The starting design is a 67-residue minibinder with three helices, and the prediction cannot place it on its target with any confidence. That target is the RNA-binding protein KhpB from Borreliaceae, or possibly one domain of it. Every structure and binding effect described here is inferred by computation, and none has been observed.

The target's sequence is: MSYEFYGKTEQEAIKKAMRDLELKEGEFDVEILDKERVGFLFKKEMIKIRVSPHVKEVKKGGFEIKIGDEICDKILEFLKEMLIKMGYSVNLIIEPKEGGHIKISIETDSPNILIGREGKNLDSLQLLTNVYTSKLIGENGSFNRVVLDIGDYRERFKSRFINLAINSFHKVKRTRRSILLPSMNPFERRIIHTTLNRYSDIKTESEGDGNIKRIRVSYVRNNRFSNNNSRSYQKKDLGFKK

The binder starts as: MSEEEEEKVKEKIRKLLEQAKELPDEERKKFFLKLISALEYLYKEEGLPEDVFEEIIEMLIEVVKNQ

Modelled complex:
Amino acid sequence: MSYEFYGKTEQEAIKKAMRDLELKEGEFDVEILDKERVGFLFKKEMIKIRVSPHVKEVKKGGFEIKIGDEICDKILEFLKEMLIKMGYSVNLIIEPKEGGHIKISIETDSPNILIGREGKNLDSLQLLTNVYTSKLIGENGSFNRVVLDIGDYRERFKSRFINLAINSFHKVKRTRRSILLPSMNPFERRIIHTTLNRYSDIKTESEGDGNIKRIRVSYVRNNRFSNNNSRSYQKKDLGFKK
Amino acid sequence: MSEEEEEKVKEKIRKLLEQAKELPDEERKKFFLKLISALEYLYKEEGLPEDVFEEIIEMLIEVVKNQ
């Protein structure tokens, strides 16, 4: 589960997130999004962030699934029984994941099939598992997310998109011409945006209709929407000029 | 999504599950993975309502358990 926060600065938005979600440093991932205009009568440009807690979402009145719990055993039994009845040889290994989430590693004779093209089958099995878990906990249950993995696929997959982003950055910097990346789902596009948002001379925009869109990576010589550099210096300089 | 569109999706899923019974074992197990992936797409990308998605997942689970 992720949450969005606004602030005049990144640090202010992060402080709001930490306070409202009762998180400490290192208990969450932060994605810094572009500025948005927010406000009822007078819209202001604010920095938007997306916070993904490592800590269980259940701290907000939800249910925490722990290794050894009866619910955890039911999840494992469900997933294993389903995969075996679908005709796959599997063994499941459960691990705690940092932030209180649960990782289930699937050992199987059919890793490529269960992963599927671009991890689509693995992602779908993960969604199915979390929907089953939701039904076990009940109508109003919020719970720590179950993550499925086969081998180190999740890390290799993320690394491929990070490398795609870095390579596109280098090509755009060299050629000064935009590049249109392949069609991607919102999660894949987020990896690209997050990887490249640290560079002030690069702009990334999603193009297309629907949820399967392409990202255009463009060179922007005078665009300074990087949140790392200019704002901190300008704030300090403005203070001295008074 | 309209109620009419929801019922068309449910009926198509029922027909696909009946067709799966006639498949050889190797094709059937790949078919179930494809069906799960298609349901995820409908839920996340086409706005299939959560209650309809859950109902279809229950149908799928029932078919898988009864094999």

Each variant makes replacements in the working design, the best binder so far, and is compared with it.

## Position 64

What does V to L at position 64, in the third helix, do? Predicted affinity rises, and this variant becomes the working design. The binder now has a credible placement, with L64 against the target's K85 and M86. Leucine reaches farther than valine and favors helices more, so it may better meet the methionine and the greasy stem of the lysine.

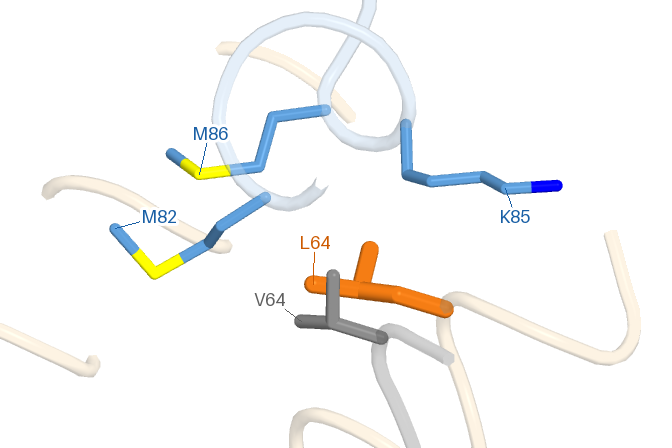
V to L at position 64 beside target K85 and M86, with the old side chain gray, the new one orange and target residues blue, as in all close-ups. Throughout, dashed lines are the polar contacts of just the one model drawn; the text follows the consensus of the predictions, so the two can differ.

## Positions 32 and 50

How about F to M at position 32, in the second helix, with E to Y at position 50, in the third? The pair ranks worse and is dropped. F32 had rested on target M86, while E50 only grazed target S134. The variant has no reliable placement, so there are no new contacts to show which replacement matters.

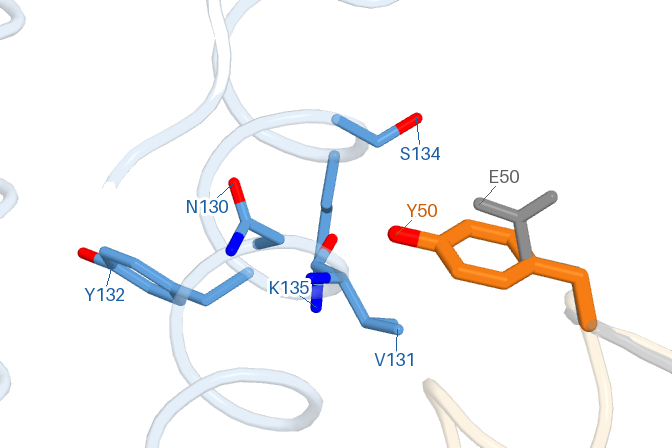
E to Y at position 50, overlaid on the earlier pose near target V131, S134 and K135.

## Positions 29, 33 and 37

What if the second helix takes K to Q at position 29, L to Y at position 33 and S to T at position 37? Predicted affinity falls steeply, and the working design stays.

All three original residues engage the target. K29 hydrogen-bonds to the backbone of G87 and, through its own backbone, to Y88. L33 nestles among M86, Y88, I113, L114 and L125, and S37 hydrogen-bonds to N121 and S124. The variant's placement is uncertain, and any of these replacements could be responsible.

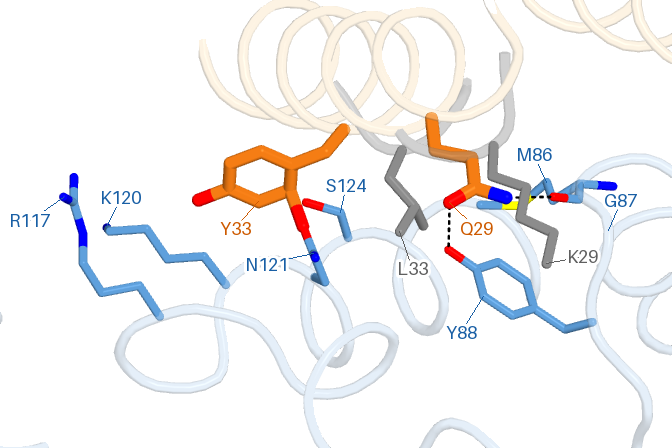
L to Y at position 33 and K to Q at position 29, with target M86, G87, Y88 and N121.

## Positions 30 and 36

Does K to V at position 30 with I to M at position 36 make a difference? The ranking is essentially unchanged, and neither is kept. Both sit in the second helix. V30 brushes target Y88 just as the lysine did. I36 lay against target M86 and S124, whereas M36 meets M82, M86, L125 and L128. That wider hydrophobic reach brings the pair no predicted gain.

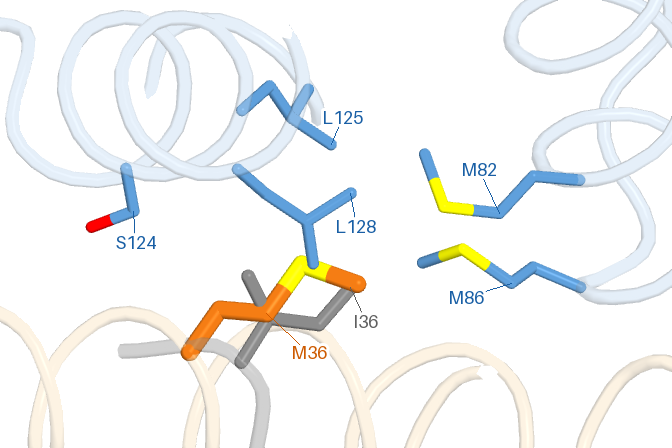
I to M at position 36 among target M82, M86, L125 and L128.

## Position 30

And what about reversing a charge, with K to E at position 30? Predicted affinity holds about level, so the lysine stays. The glutamate gives up the faint contact with target Y88, which suggests that this position lies at the rim and contributes little.

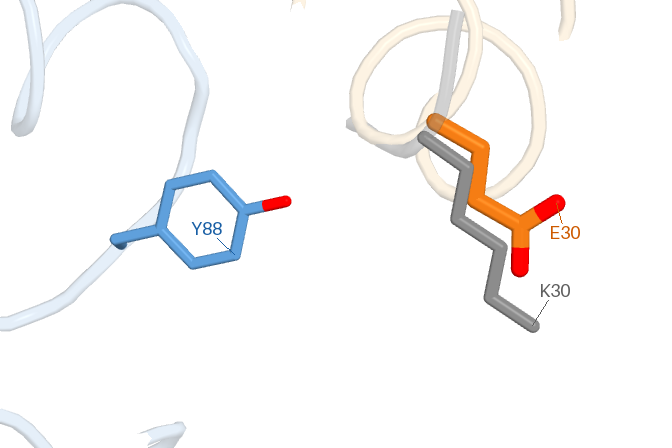
K to E at position 30 near target Y88.

## Positions 37 and 52

What comes of S to N at position 37 and V to T at position 52? Together they are expected to help, and both join the working design.

N37 keeps the serine's hydrogen bonds to target N121 and S124, a polar pair well suited to an amide. Position 52, in the third helix, has no lasting contact before or after. The binder also settles a little differently, with its Y41 meeting target F40 and its E46 hydrogen-bonding to the backbone of target L41. This new hold on a loop may explain the gain, though neither replacement can be credited alone.

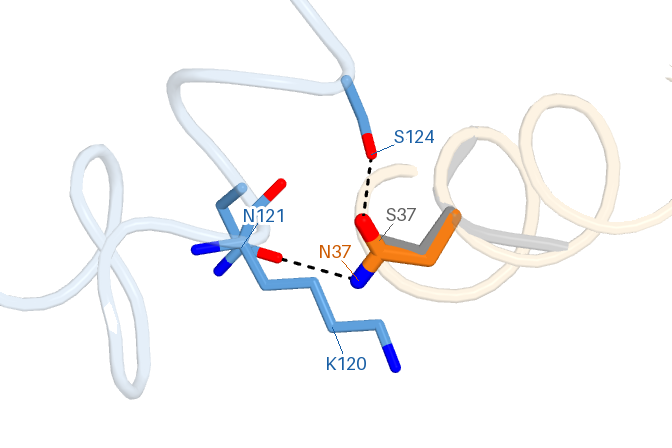
S to N at position 37 with target N121 and S124, the old binder overlaid on the new pose.

## Positions 61 and 65

How does the third helix take I to M at position 61 and K to D at position 65? The variant ranks better, and both are carried forward.

I61 touched target F78, while M61 leans on M82. K65 had skimmed target K85, positive beside positive, and D65 forms a salt bridge with it. The aspartate also sits near the negative E81 of the target, and binder E45 loses a hydrogen bond to target N211. The salt bridge plausibly outweighs these costs, but the methionine may contribute too.

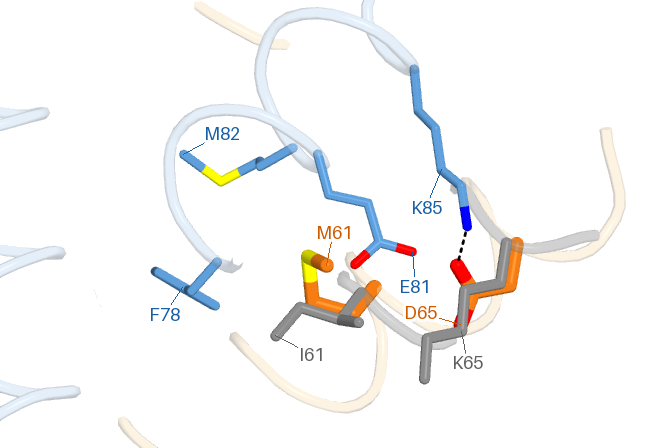
I to M at position 61 and K to D at position 65, facing target F78, E81, M82 and K85.

## Position 64 again

What happens with L to M at position 64? It is expected to hurt badly, and leucine is retained. Methionine touches the same target residues, K85 and M86, so the contacts do not explain the drop. Perhaps its flexible, unbranched chain fits this spot less snugly.

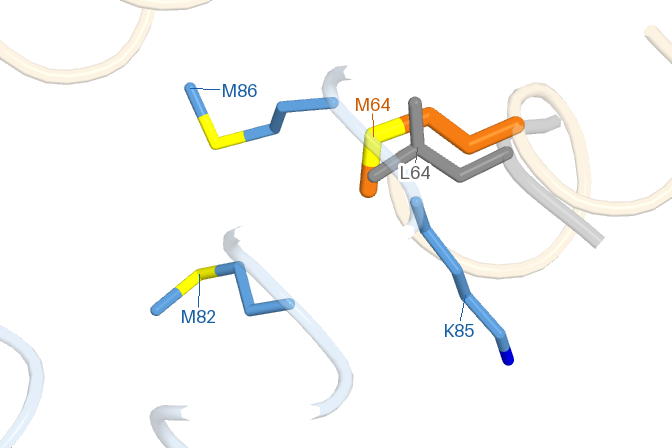
L to M at position 64 beside target K85 and M86, the old binder overlaid on the new pose.

## Positions 33, 40 and 50

Where do L to F at position 33, E to N at position 40 and E to N at position 50 lead? To a far worse ranking, and none is kept.

F33 keeps the leucine's target neighbors and adds L125. In the second helix, E40 had lain against target S124 and L127, while N40 hydrogen-bonds to S124 and still touches L127. N50 loses the glutamate's light contact with target V131 and S134. The binder moves somewhat, and its K29 gains target M86 but loses the backbone hydrogen bond to Y88. The larger ring may be nudging the helix out of place, though this variant cannot isolate that effect.

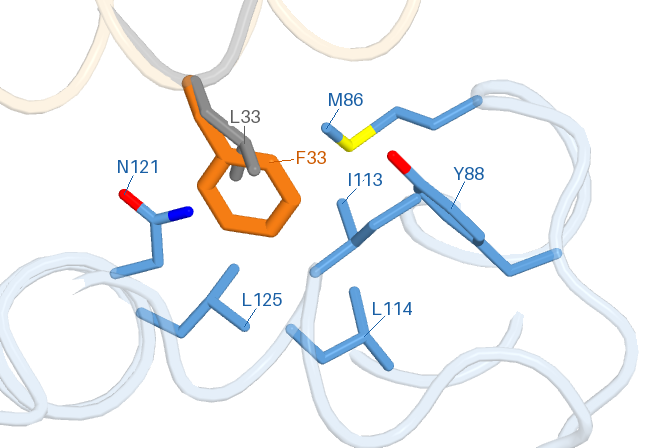
L to F at position 33 among target M86, Y88, I113 and L114, the old binder overlaid on the new pose.

## Position 32

What is the effect of F to V at position 32? Predicted affinity falls, so F32 remains. Valine still reaches target M86, but with much less surface. Aromatic rings pair well with methionine sulfur, and losing the ring could account for both this result and the earlier one with M32.

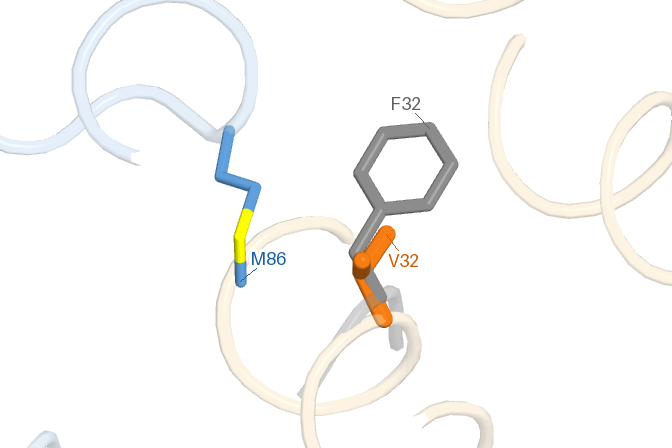
F to V at position 32 next to target M86.

## An isomer at position 64

Does L to I at position 64 matter? The variant ranks much worse and is set aside. Target K85 and M86 remain its neighbors, and binder E50 even gains a hydrogen bond to target S134, so the contacts offer no explanation. Leucine has now outranked valine, methionine and isoleucine here, which points to a need for its particular shape, branched away from the backbone.

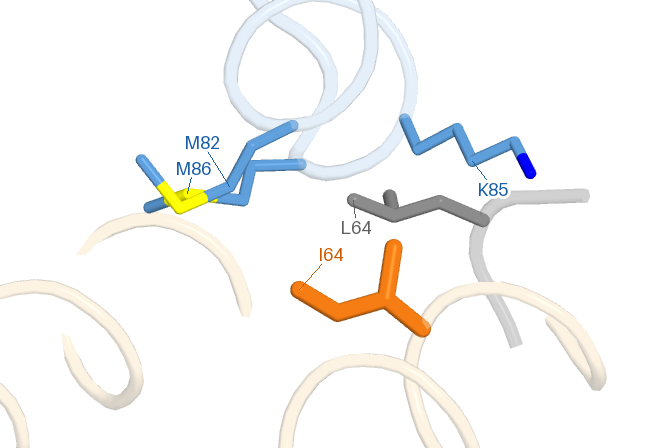
L to I at position 64 beside target K85 and M86.

## Positions 50, 58 and 61

What do three rings on the third helix bring, through E to Y at position 50, E to Y at position 58 and M to F at position 61? Predicted affinity drops sharply, and all are discarded.

Y50 grazes target V131, N140 and G141, no firmer a hold than the glutamate had. Y58 brushes target K135, where E58 had no stable contact, and F61 adds target F78 to M82. Meanwhile binder K44 loses target L127, and binder F53 loses L128. The added bulk may prop the binder away from those leucines.

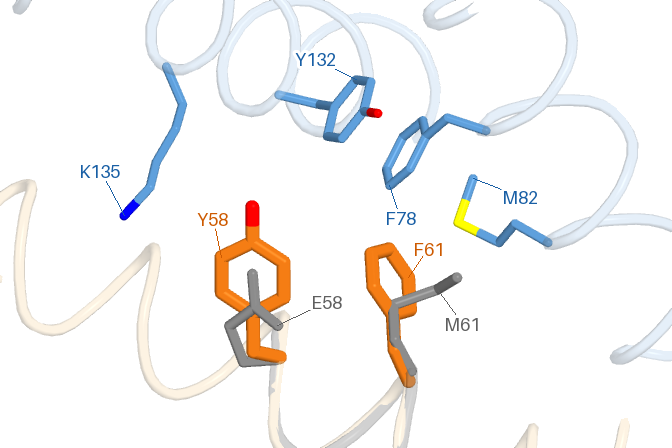
M to F at position 61 and E to Y at position 58, near target F78, M82, Y132 and K135.

## Position 29

What follows from K to F at position 29? This is expected to hurt a great deal, and the lysine stays. The binder adopts another pose, with F29 against target M82, K85 and M86 and the hydrogen bonds to G87 and Y88 gone. Phenylalanine has no side-chain donor to offer a backbone oxygen, so the lysine likely helps anchor the binder at this loop.

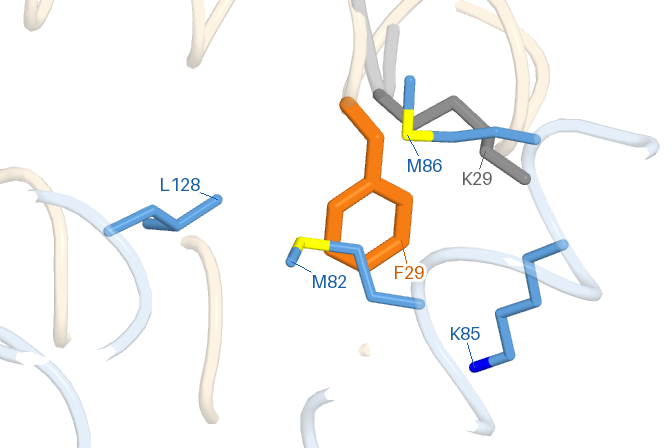
K to F at position 29 with target M82, K85 and M86, the old binder overlaid on the new pose.

## Position 40

How does E to R at position 40 fare? It ranks better and enters the working design. Arginine keeps the contacts with target S124 and L127 and extends to D123. A positive side chain probably suits that acidic neighbor better than a negative one, although no salt bridge is modelled. Elsewhere, binder E50 gains a hydrogen bond to target S134 and binder I57 meets V131, while binder F53 parts from L128.

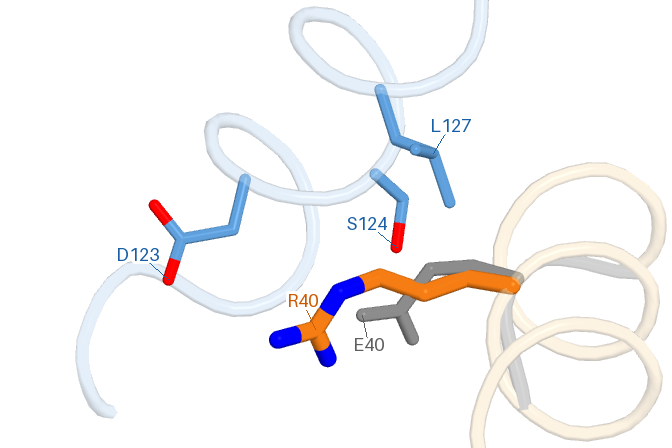
E to R at position 40 alongside target D123, S124 and L127.

## Positions 29 and 61

What about K to L at position 29 with M to S at position 61? Predicted affinity plunges, leaving the working design as it is. The variant cannot be placed reliably. Leucine lacks the amine that bonded to target G87, and serine is probably too small and polar to cover target F78 and M82 as M61 does. Either loss could matter.

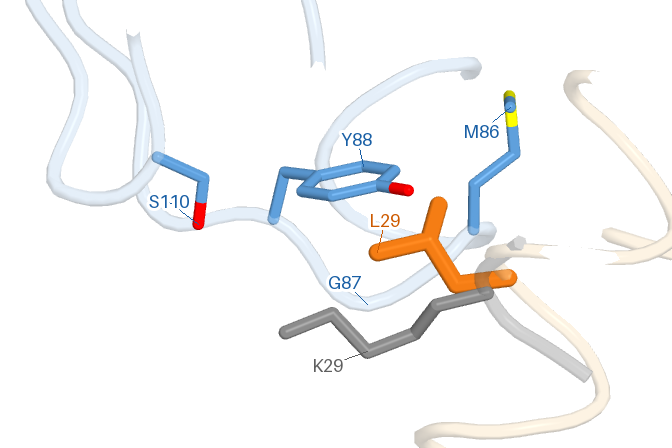
K to L at position 29, overlaid on the earlier pose near target G87 and Y88.

## Positions 29 and 53

And K to L at position 29 paired with F to N at position 53? This ranks far worse too, and is not adopted. Again the prediction finds no dependable placement. Besides losing the lysine, the variant swaps a third-helix ring that covered target L127 and V131 for a small amide, likely a poor match for such nonpolar partners.

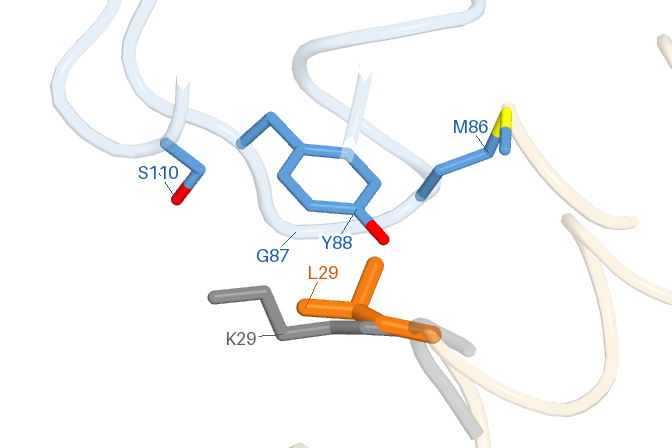
K to L at position 29, overlaid on the earlier pose with target M86, G87, Y88 and S110.

## Positions 29, 50 and 65

What results from K to V at position 29, E to M at position 50 and D to Y at position 65? The combination is expected to hurt severely and is dropped. The old residues supplied hydrogen bonds to target G87, Y88 and S134 and a salt bridge to K85. The variant's placement is uncertain, so the losses cannot be separated, but every variant lacking K29 has ranked much worse.

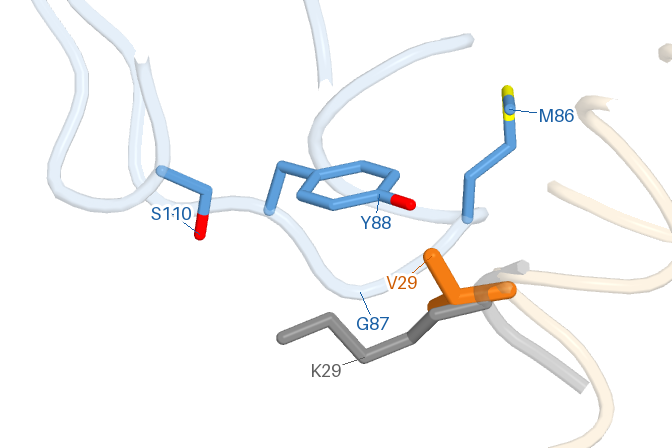
K to V at position 29, overlaid on the earlier pose near target G87 and Y88.

## Positions 30, 38 and 54

How do K to L at position 30, A to L at position 38 and E to Q at position 54 work out? Predicted affinity rises, and all three are kept.

L30 skims target Y88 and I113 as the lysine did, and position 38, in the second helix, stays clear of the target. On the third helix, E54 lay against target K135. Q54 keeps that contact, touches V131 and hydrogen-bonds to its backbone, as an amide donor can. Binder E5 and I36 also gain target F42 and L125, respectively, and binder Y43 hydrogen-bonds to target R19. Q54 makes the clearest local change, but the gain belongs to the group.

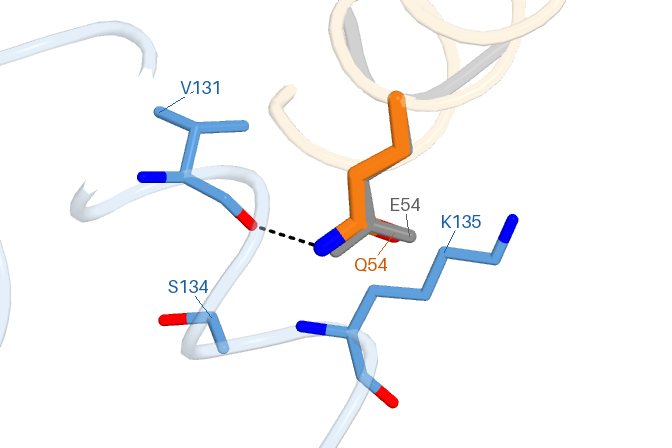
E to Q at position 54 with target V131, S134 and K135, the old binder overlaid on the new pose.

## What this target favors

That variant is the best overall, ranking far better than the start, with a confidently predicted interface.

Its sequence is: MSEEEEEKVKEKIRKLLEQAKELPDEERKLFFLKLINLLRYLYKEEGLPEDTFQEIIEMLMEVLDNQ

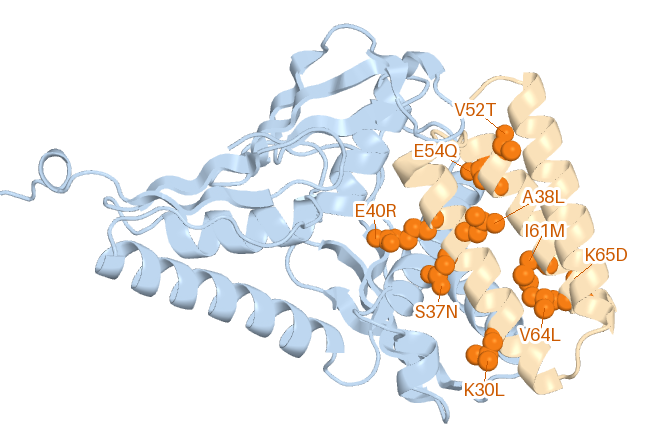
The final complex, with the target pale blue, the binder pale orange and side chains that differ from the start as orange spheres.

The predictions favor two binder helices laying nonpolar side chains across the target's helical face. Leucine at 64 and phenylalanine at 32, both against target M86, have direct support from single replacements. Binder L33, I36, F53, I57 and M61 cover the rest of the patch, which includes target F78, M82, I113, L114, L125, L127, L128 and V131.

Around this core, the predictions favor matched polar groups, above all lysine at 29 for the target's G87 backbone and arginine at 40 near target D123. Amides at 37 and 54 supply hydrogen bonds and aspartate at 65 pairs with target K85, though each arrived with other replacements. In the final model, binder E46 holds the backbone of the target loop from F40 to F42, and binder K44, E50 and E58 form salt bridges with target D20, K15 and R19, and K135, respectively. Position 30 appears tolerant.

The predictions argue against replacing K29, shrinking F32 or using even close relatives of leucine at 64. More tentatively, they disfavor rings at 33, added bulk along the third helix and the loss of E50. Touching more target residues does not by itself raise predicted affinity here, and shape and polar pairing appear to count for more.